Student: The target is a bacterial nucleotidyltransferase: MIKYEALLEELGESLKRLDEALREQKTGFTRDSAIKRFELAFDLAWKSIKTFLEARGISCNSPISCFREAYREGVIGLEDVWIDMVKTRNKTAYVYNEILAEETFGELPRILEALNQLLSKLREN

The starting antibody Fv, numbered sequentially along each chain: VH: EVKLEESGGGLVQPGRSMKLSCVASGFSISDKIMNWVRQSPEKGLEWIAQILPKQMSYETYYSDSVKGRFTISRDDSKSSVYLQMKNLRSEDMGIYYCTWLKKDALNWGQGTSVTVSS VL: DVVMTQTPLSLPVSLGDQASISCRSSQSLLQFNSNSPLHWYLQKPGQSPKLLIHRLSERASGVPDRFSGSGSGTDFTLKISRVEAEDLGVYFCSQSLFFPITFGGGTKLELK

Tutor: Every complex here is a model, and every binding outcome is a prediction, not a measurement.

Student: The first step is H:Glu59Arg/L:Asn33Lys. In CDR-H2, H:Glu59 forms a salt bridge with target Arg72; in CDR-L1, L:Asn33 touches target Leu112 and hydrogen-bonds to Glu113 and Asn116. What is expected relative to the starting reference?

Tutor: Likely greatly impaired, with no reliable pose. Arginine might repel Arg72, but the two swaps cannot be judged separately.

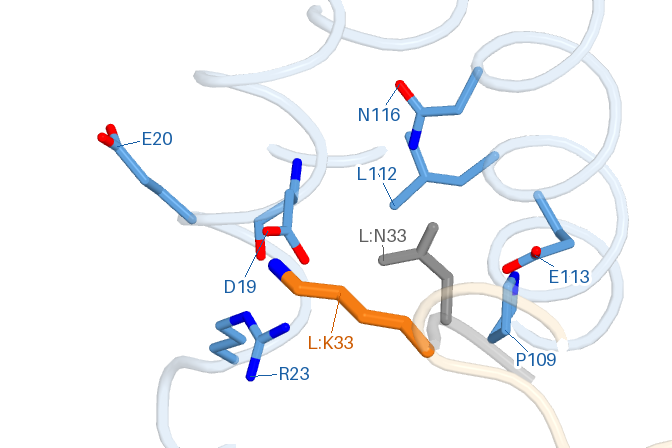
L:Asn33Lys overlaid on the reference pose near Leu112, Glu113 and Asn116, with the old side chain gray, the new orange and target residues blue. In every panel, a dashed line is a polar contact in that particular model; a bond that most other predictions lack is treated as absent in the text.

Student: Would H:Asp104Ser/L:Asn33Asp give me a better binder? In CDR-H3, H:Asp104 pairs with target Arg110, and its backbone bonds to Asp80.

Tutor: No, a much worse one is predicted, and its placement is uncertain. Serine gives up a salt bridge, while aspartate brings negative charge toward Glu113; either could matter.

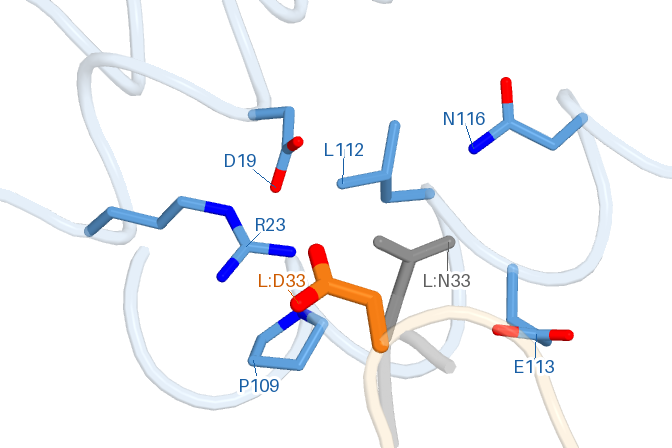
L:Asn33Asp overlaid on the reference pose near Glu113 and Asn116.

Student: Is H:Gln50Leu deleterious? This CDR-H2 glutamine only grazes Leu78, in a target loop.

Tutor: No, it is predicted to be advantageous and joins the reference. Contact remains marginal, though a nonpolar side chain plausibly suits Leu78 better.

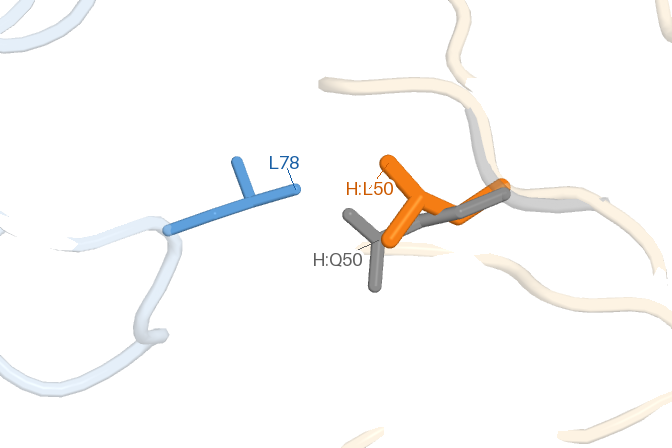
H:Gln50Leu beside target Leu78.

Student: Is H:Lys103Trp harmful or helpful? This CDR-H3 lysine pairs with target Glu107, rests against Arg110 and bonds through its backbone to Asp80.

Tutor: Very harmful, the prediction suggests, and no dependable pose emerges. Losing a flexible positive side chain among acidic residues may be the cause.

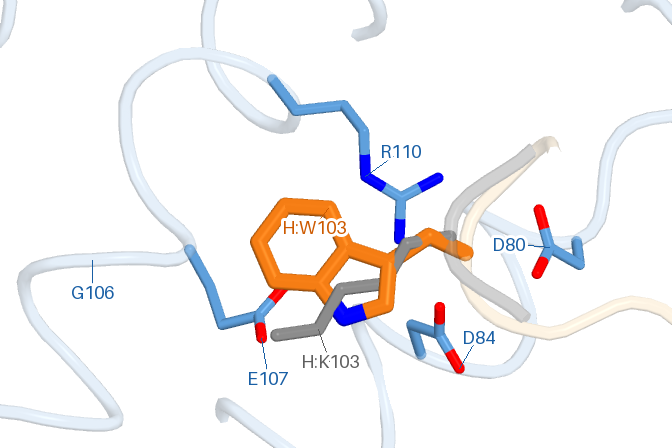
H:Lys103Trp overlaid on the reference pose near Asp80, Glu107 and Arg110.

Student: What is expected of H:Pro53Trp/L:Phe99Leu? H:Pro53 in CDR-H2 lies against target Ile83, and L:Phe99 in CDR-L3 against Leu78.

Tutor: Likely far below the reference, without a trustworthy pose. Tryptophan could crowd Ile83 or reshape the binder's loop, but the leucine may contribute too.

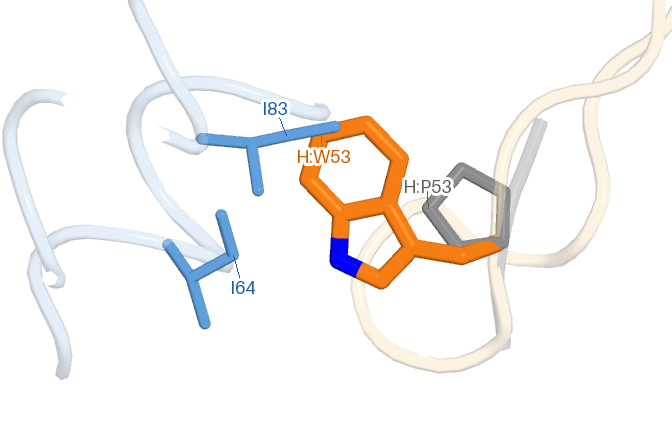
H:Pro53Trp overlaid on the reference pose near Ile64 and Ile83.

Student: Would L:Phe32Arg improve my binder? This CDR-L1 residue bonds to target Glu113 through its backbone.

Tutor: No, the prediction is an equivalent binder, so the reference stays. The backbone bond survives and L:Asn33 gains a hydrogen bond to Asp19, perhaps offsetting the arginine's closeness to positive Arg23.

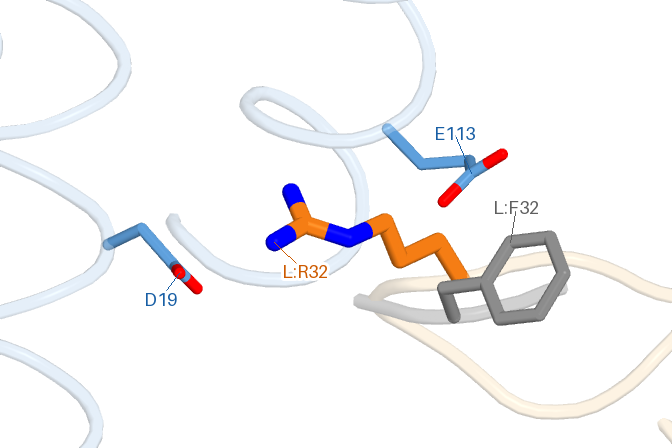
L:Phe32Arg with target Asp19 and Glu113.

Student: Is H:Lys102Tyr deleterious? This CDR-H3 lysine hardly reaches target Asp80.

Tutor: Yes, it is predicted to be strongly so. Tyrosine is just as peripheral, and L:Arg55 even leaves its like-charge neighbor Arg110, so the contacts don't explain the loss.

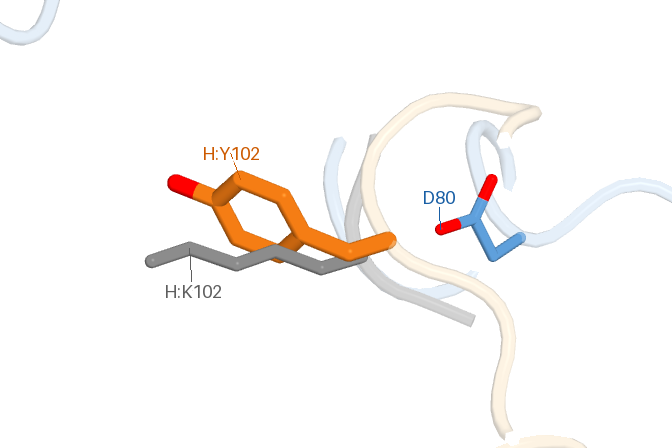
H:Lys102Tyr near target Asp80.

Student: Does H:Asp31Glu/L:Ser34Gly harm or help? H:Asp31 in CDR-H1 forms a salt bridge with target Lys87, and L:Ser34 in CDR-L1 touches Pro109.

Tutor: It apparently does great harm, with no pose modeled reliably. Glutamate's extra length might misplace the charge, or glycine might loosen its loop.

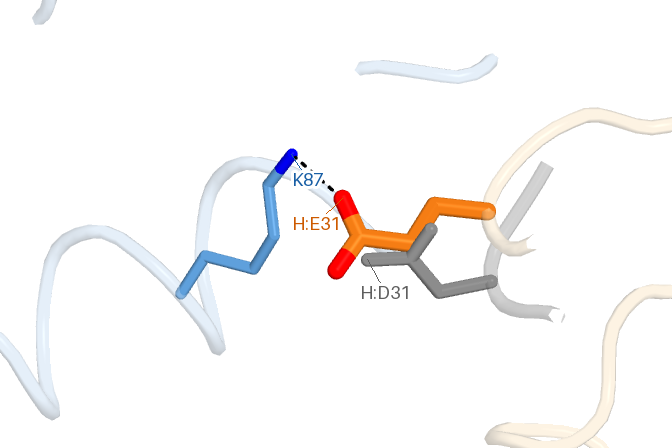
H:Asp31Glu with target Lys87.

Student: What is expected of H:Lys103Ser, replacing the lysine by Asp80, Glu107 and Arg110 with something small?

Tutor: Likely greatly impaired, again with an unresolved pose. Since large and small replacements both fare badly, lysine's charge and reach probably matter.

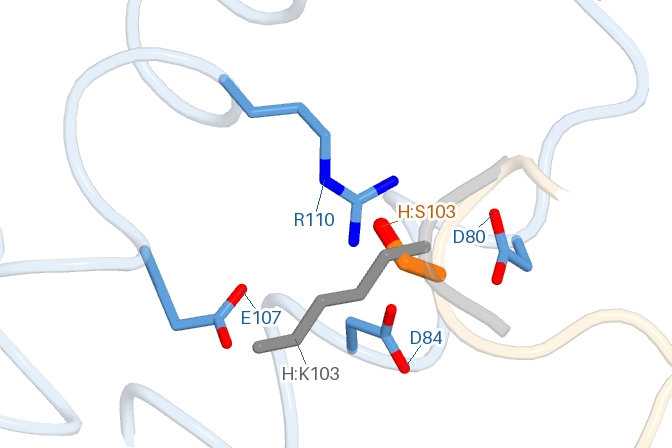
H:Lys103Ser overlaid on the reference pose near Asp80, Glu107 and Arg110.

Student: Would H:Asp104Asn bind better? The aspartate pairs with Arg110 but also sits near negative Asp80.

Tutor: No, it is predicted to be equivalent and isn't kept. Asparagine hydrogen-bonds to Glu79 and Arg110 and retains the backbone bond to Asp80. Less repulsion may balance the lost salt bridge.

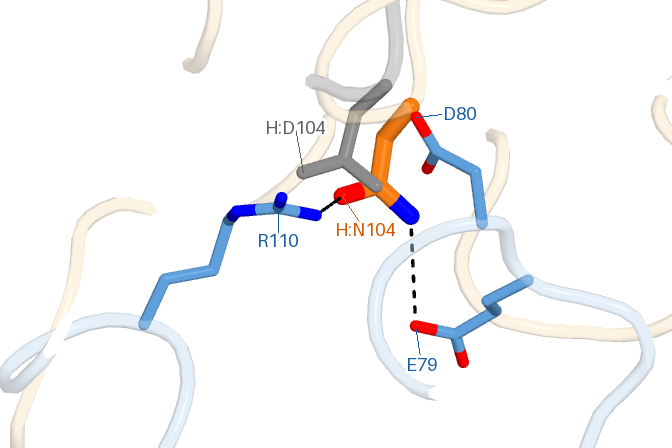
H:Asp104Asn with target Glu79, Asp80 and Arg110.

Student: Is L:Phe32Tyr deleterious? It adds a hydroxyl to the residue whose backbone bonds to Glu113.

Tutor: Yes, severely, by prediction. Tyrosine lies against Asn116 and the backbone bond disappears, as does packing of L:Ser34 on Pro109 and H:Asp104 on Arg110. The larger ring may displace the binder's loop.

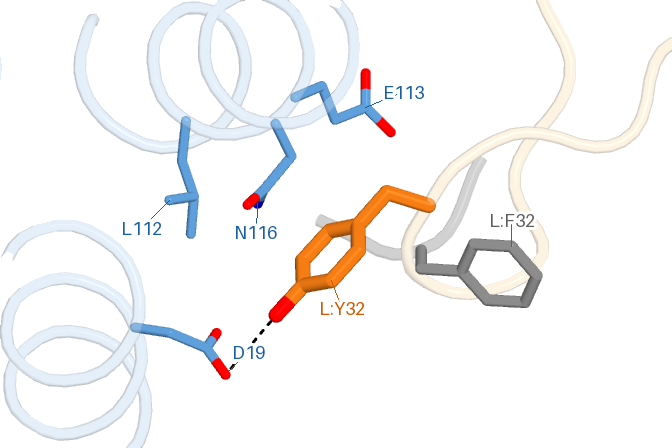
L:Phe32Tyr near target Glu113 and Asn116.

Student: Is H:Gln55Met/L:Phe99Arg harmful or helpful? H:Gln55 in CDR-H2 touches target Ile64 and makes a backbone bond to Arg68, while L:Phe99 rests on Leu78.

Tutor: Helpful, according to the prediction, and both enter the reference. Methionine loses that bond but contacts Ile64 and Val86, and arginine still lies on Leu78. Methionine plausibly suits this nonpolar helical patch, though neither swap can claim the credit alone.

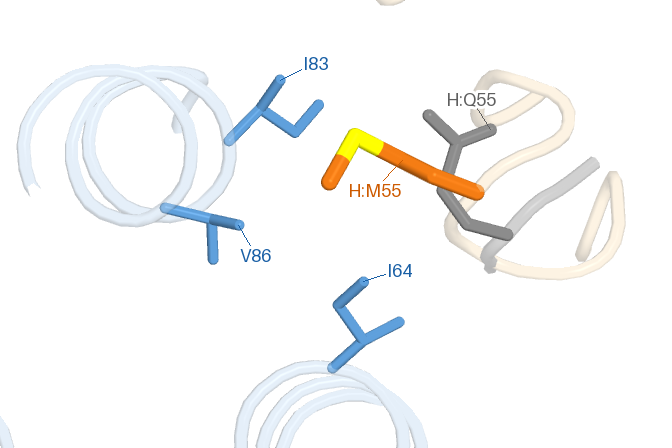
H:Gln55Met with target Ile64, Ile83 and Val86.

Student: How should H:Asp104Asn fare on this reference? The aspartate keeps its Arg110 bridge and Asp80 backbone bond, and now also neighbors negative Glu79.

Tutor: Likely comparable, so aspartate stays. Asparagine touches Glu79, bonds to Leu78's backbone and keeps the Asp80 bond, while H:Lys103 loses its bridge to Glu107. Gains and losses seem to cancel again.

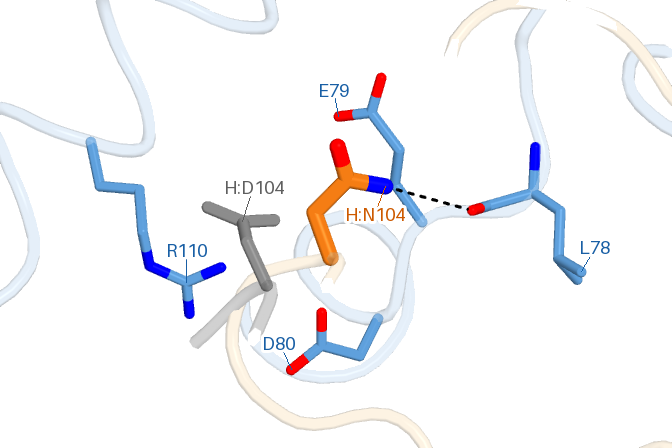
H:Asp104Asn among target Leu78, Glu79, Asp80 and Arg110.

Student: Would L:Ile101Arg give me a better binder? This CDR-L3 isoleucine has no consistent target contact.

Tutor: Yes, a much better one is predicted, and it becomes the reference. Arginine makes no consistent contact either. However, H:Ile33 gains contact with Glu79, H:Glu59 with Arg68, and framework H:Tyr61 bonds to Arg72's backbone, while CDR-L1 loses some contacts with Leu112 and Glu113. The effect is presumably indirect, perhaps through how the chains sit together.

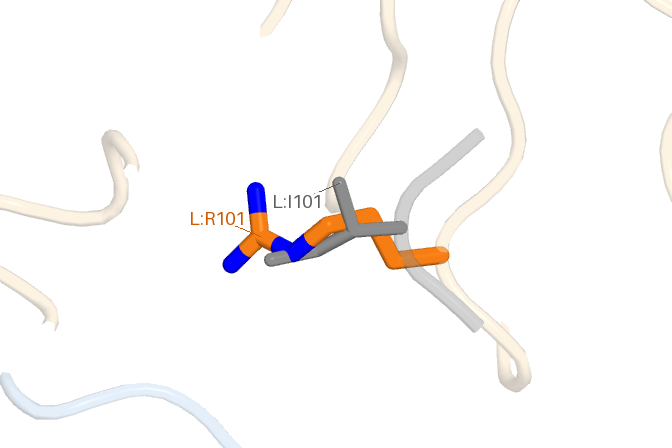
L:Ile101Arg, with no target residue close enough to draw.

Student: Is H:Leu52Val deleterious? This CDR-H2 leucine now packs against target Tyr71.

Tutor: Yes, that is the prediction. Valine merely brushes Leu78, and despite gains in CDR-L1, H:Tyr61 loses Arg72 and H:Asp104 its bridge to Arg110. Valine is probably too short to reach Tyr71.

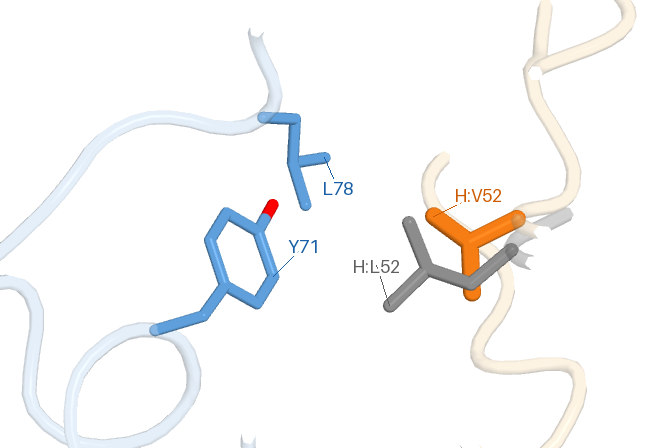
H:Leu52Val near target Tyr71 and Leu78.

Student: Is L:Gln31Ser/L:Arg55Glu harmful or helpful? L:Gln31 in CDR-L1 skims target Glu113 and Gln117; L:Arg55 in CDR-L2 touches Arg110 and pairs with Glu113.

Tutor: Neither, by prediction, so the reference stands. Serine stays marginal and glutamate makes no lasting contact. New backbone bonds from L:Leu30 to Gln117 and L:Phe32 to Glu113 may compensate.

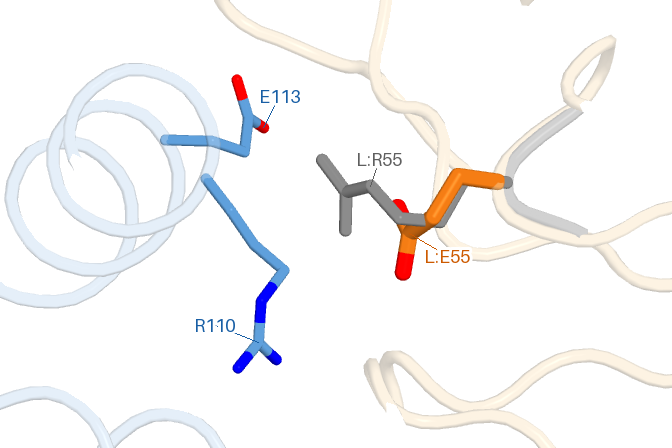
L:Arg55Glu near target Arg110 and Glu113.

Student: What is expected of L:Phe32Gly? The ring now lies against target Asp19, Leu112 and Asn116.

Tutor: Likely comparable to the reference, and it isn't kept. Glycine scarcely meets Glu113; L:Ser34 gains contact there, while L:Asn35 loses its hydrogen bond to it. The ring's packing appears dispensable, even though tyrosine fit poorly earlier.

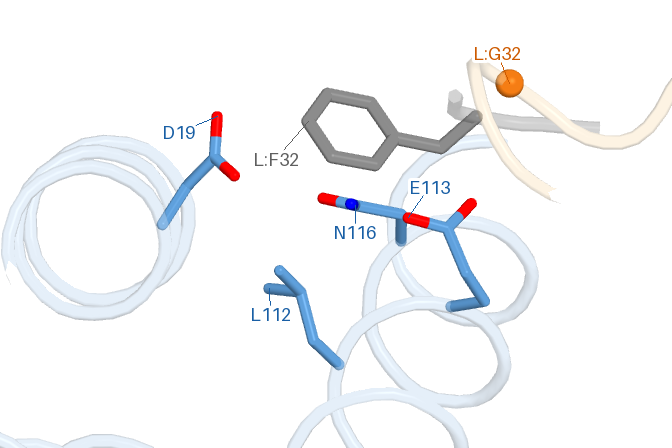
L:Phe32Gly near target Asp19, Leu112, Glu113 and Asn116.

Student: Which design is best overall?

Tutor: The one carrying H:Gln50Leu/H:Gln55Met/L:Phe99Arg/L:Ile101Arg, predicted to bind far better than the start, with a confidently modeled interface: VH: EVKLEESGGGLVQPGRSMKLSCVASGFSISDKIMNWVRQSPEKGLEWIALILPKMMSYETYYSDSVKGRFTISRDDSKSSVYLQMKNLRSEDMGIYYCTWLKKDALNWGQGTSVTVSS VL: DVVMTQTPLSLPVSLGDQASISCRSSQSLLQFNSNSPLHWYLQKPGQSPKLLIHRLSERASGVPDRFSGSGSGTDFTLKISRVEAEDLGVYFCSQSLFRPRTFGGGTKLELK

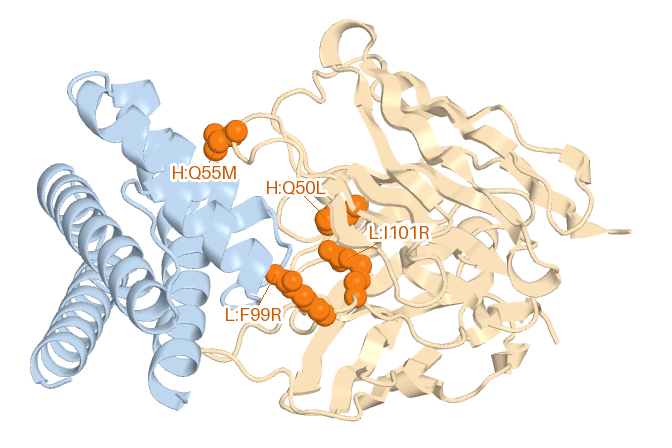
The final complex, target pale blue and binder pale orange, with changed side chains as orange spheres.

Student: What does this target want from a binder?

Tutor: The predictions favor nonpolar CDR-H2 side chains over the target's hydrophobic surface: H:Leu50 on Leu78, H:Leu52 reaching Tyr71, H:Pro53 on Ile83, and H:Met55 and H:Met56 across Ile64, Phe67, Ile83 and Val86. Nearby, H:Tyr61 and L:Arg99 combine packing on Leu78 with hydrogen bonds to the target backbone.

Around Asp80 and Arg110, they favor lysine at H:102 and H:103, and aspartate or asparagine at H:104. H:Asp31 pairs with Lys87. Arginine at L:101 brings the largest predicted gain without any steady target contact of its own.

The light chain's contacts around Glu113 look more negotiable, with arginine or glycine tolerated at L:32. The predictions argue against tyrosine at L:32 or H:102, shortening H:Leu52 to valine and replacing H:Lys103. The paired swaps involving H:Glu59, H:Pro53, H:Asp31 and L:Asn33 also fare badly, although no single swap there can be blamed.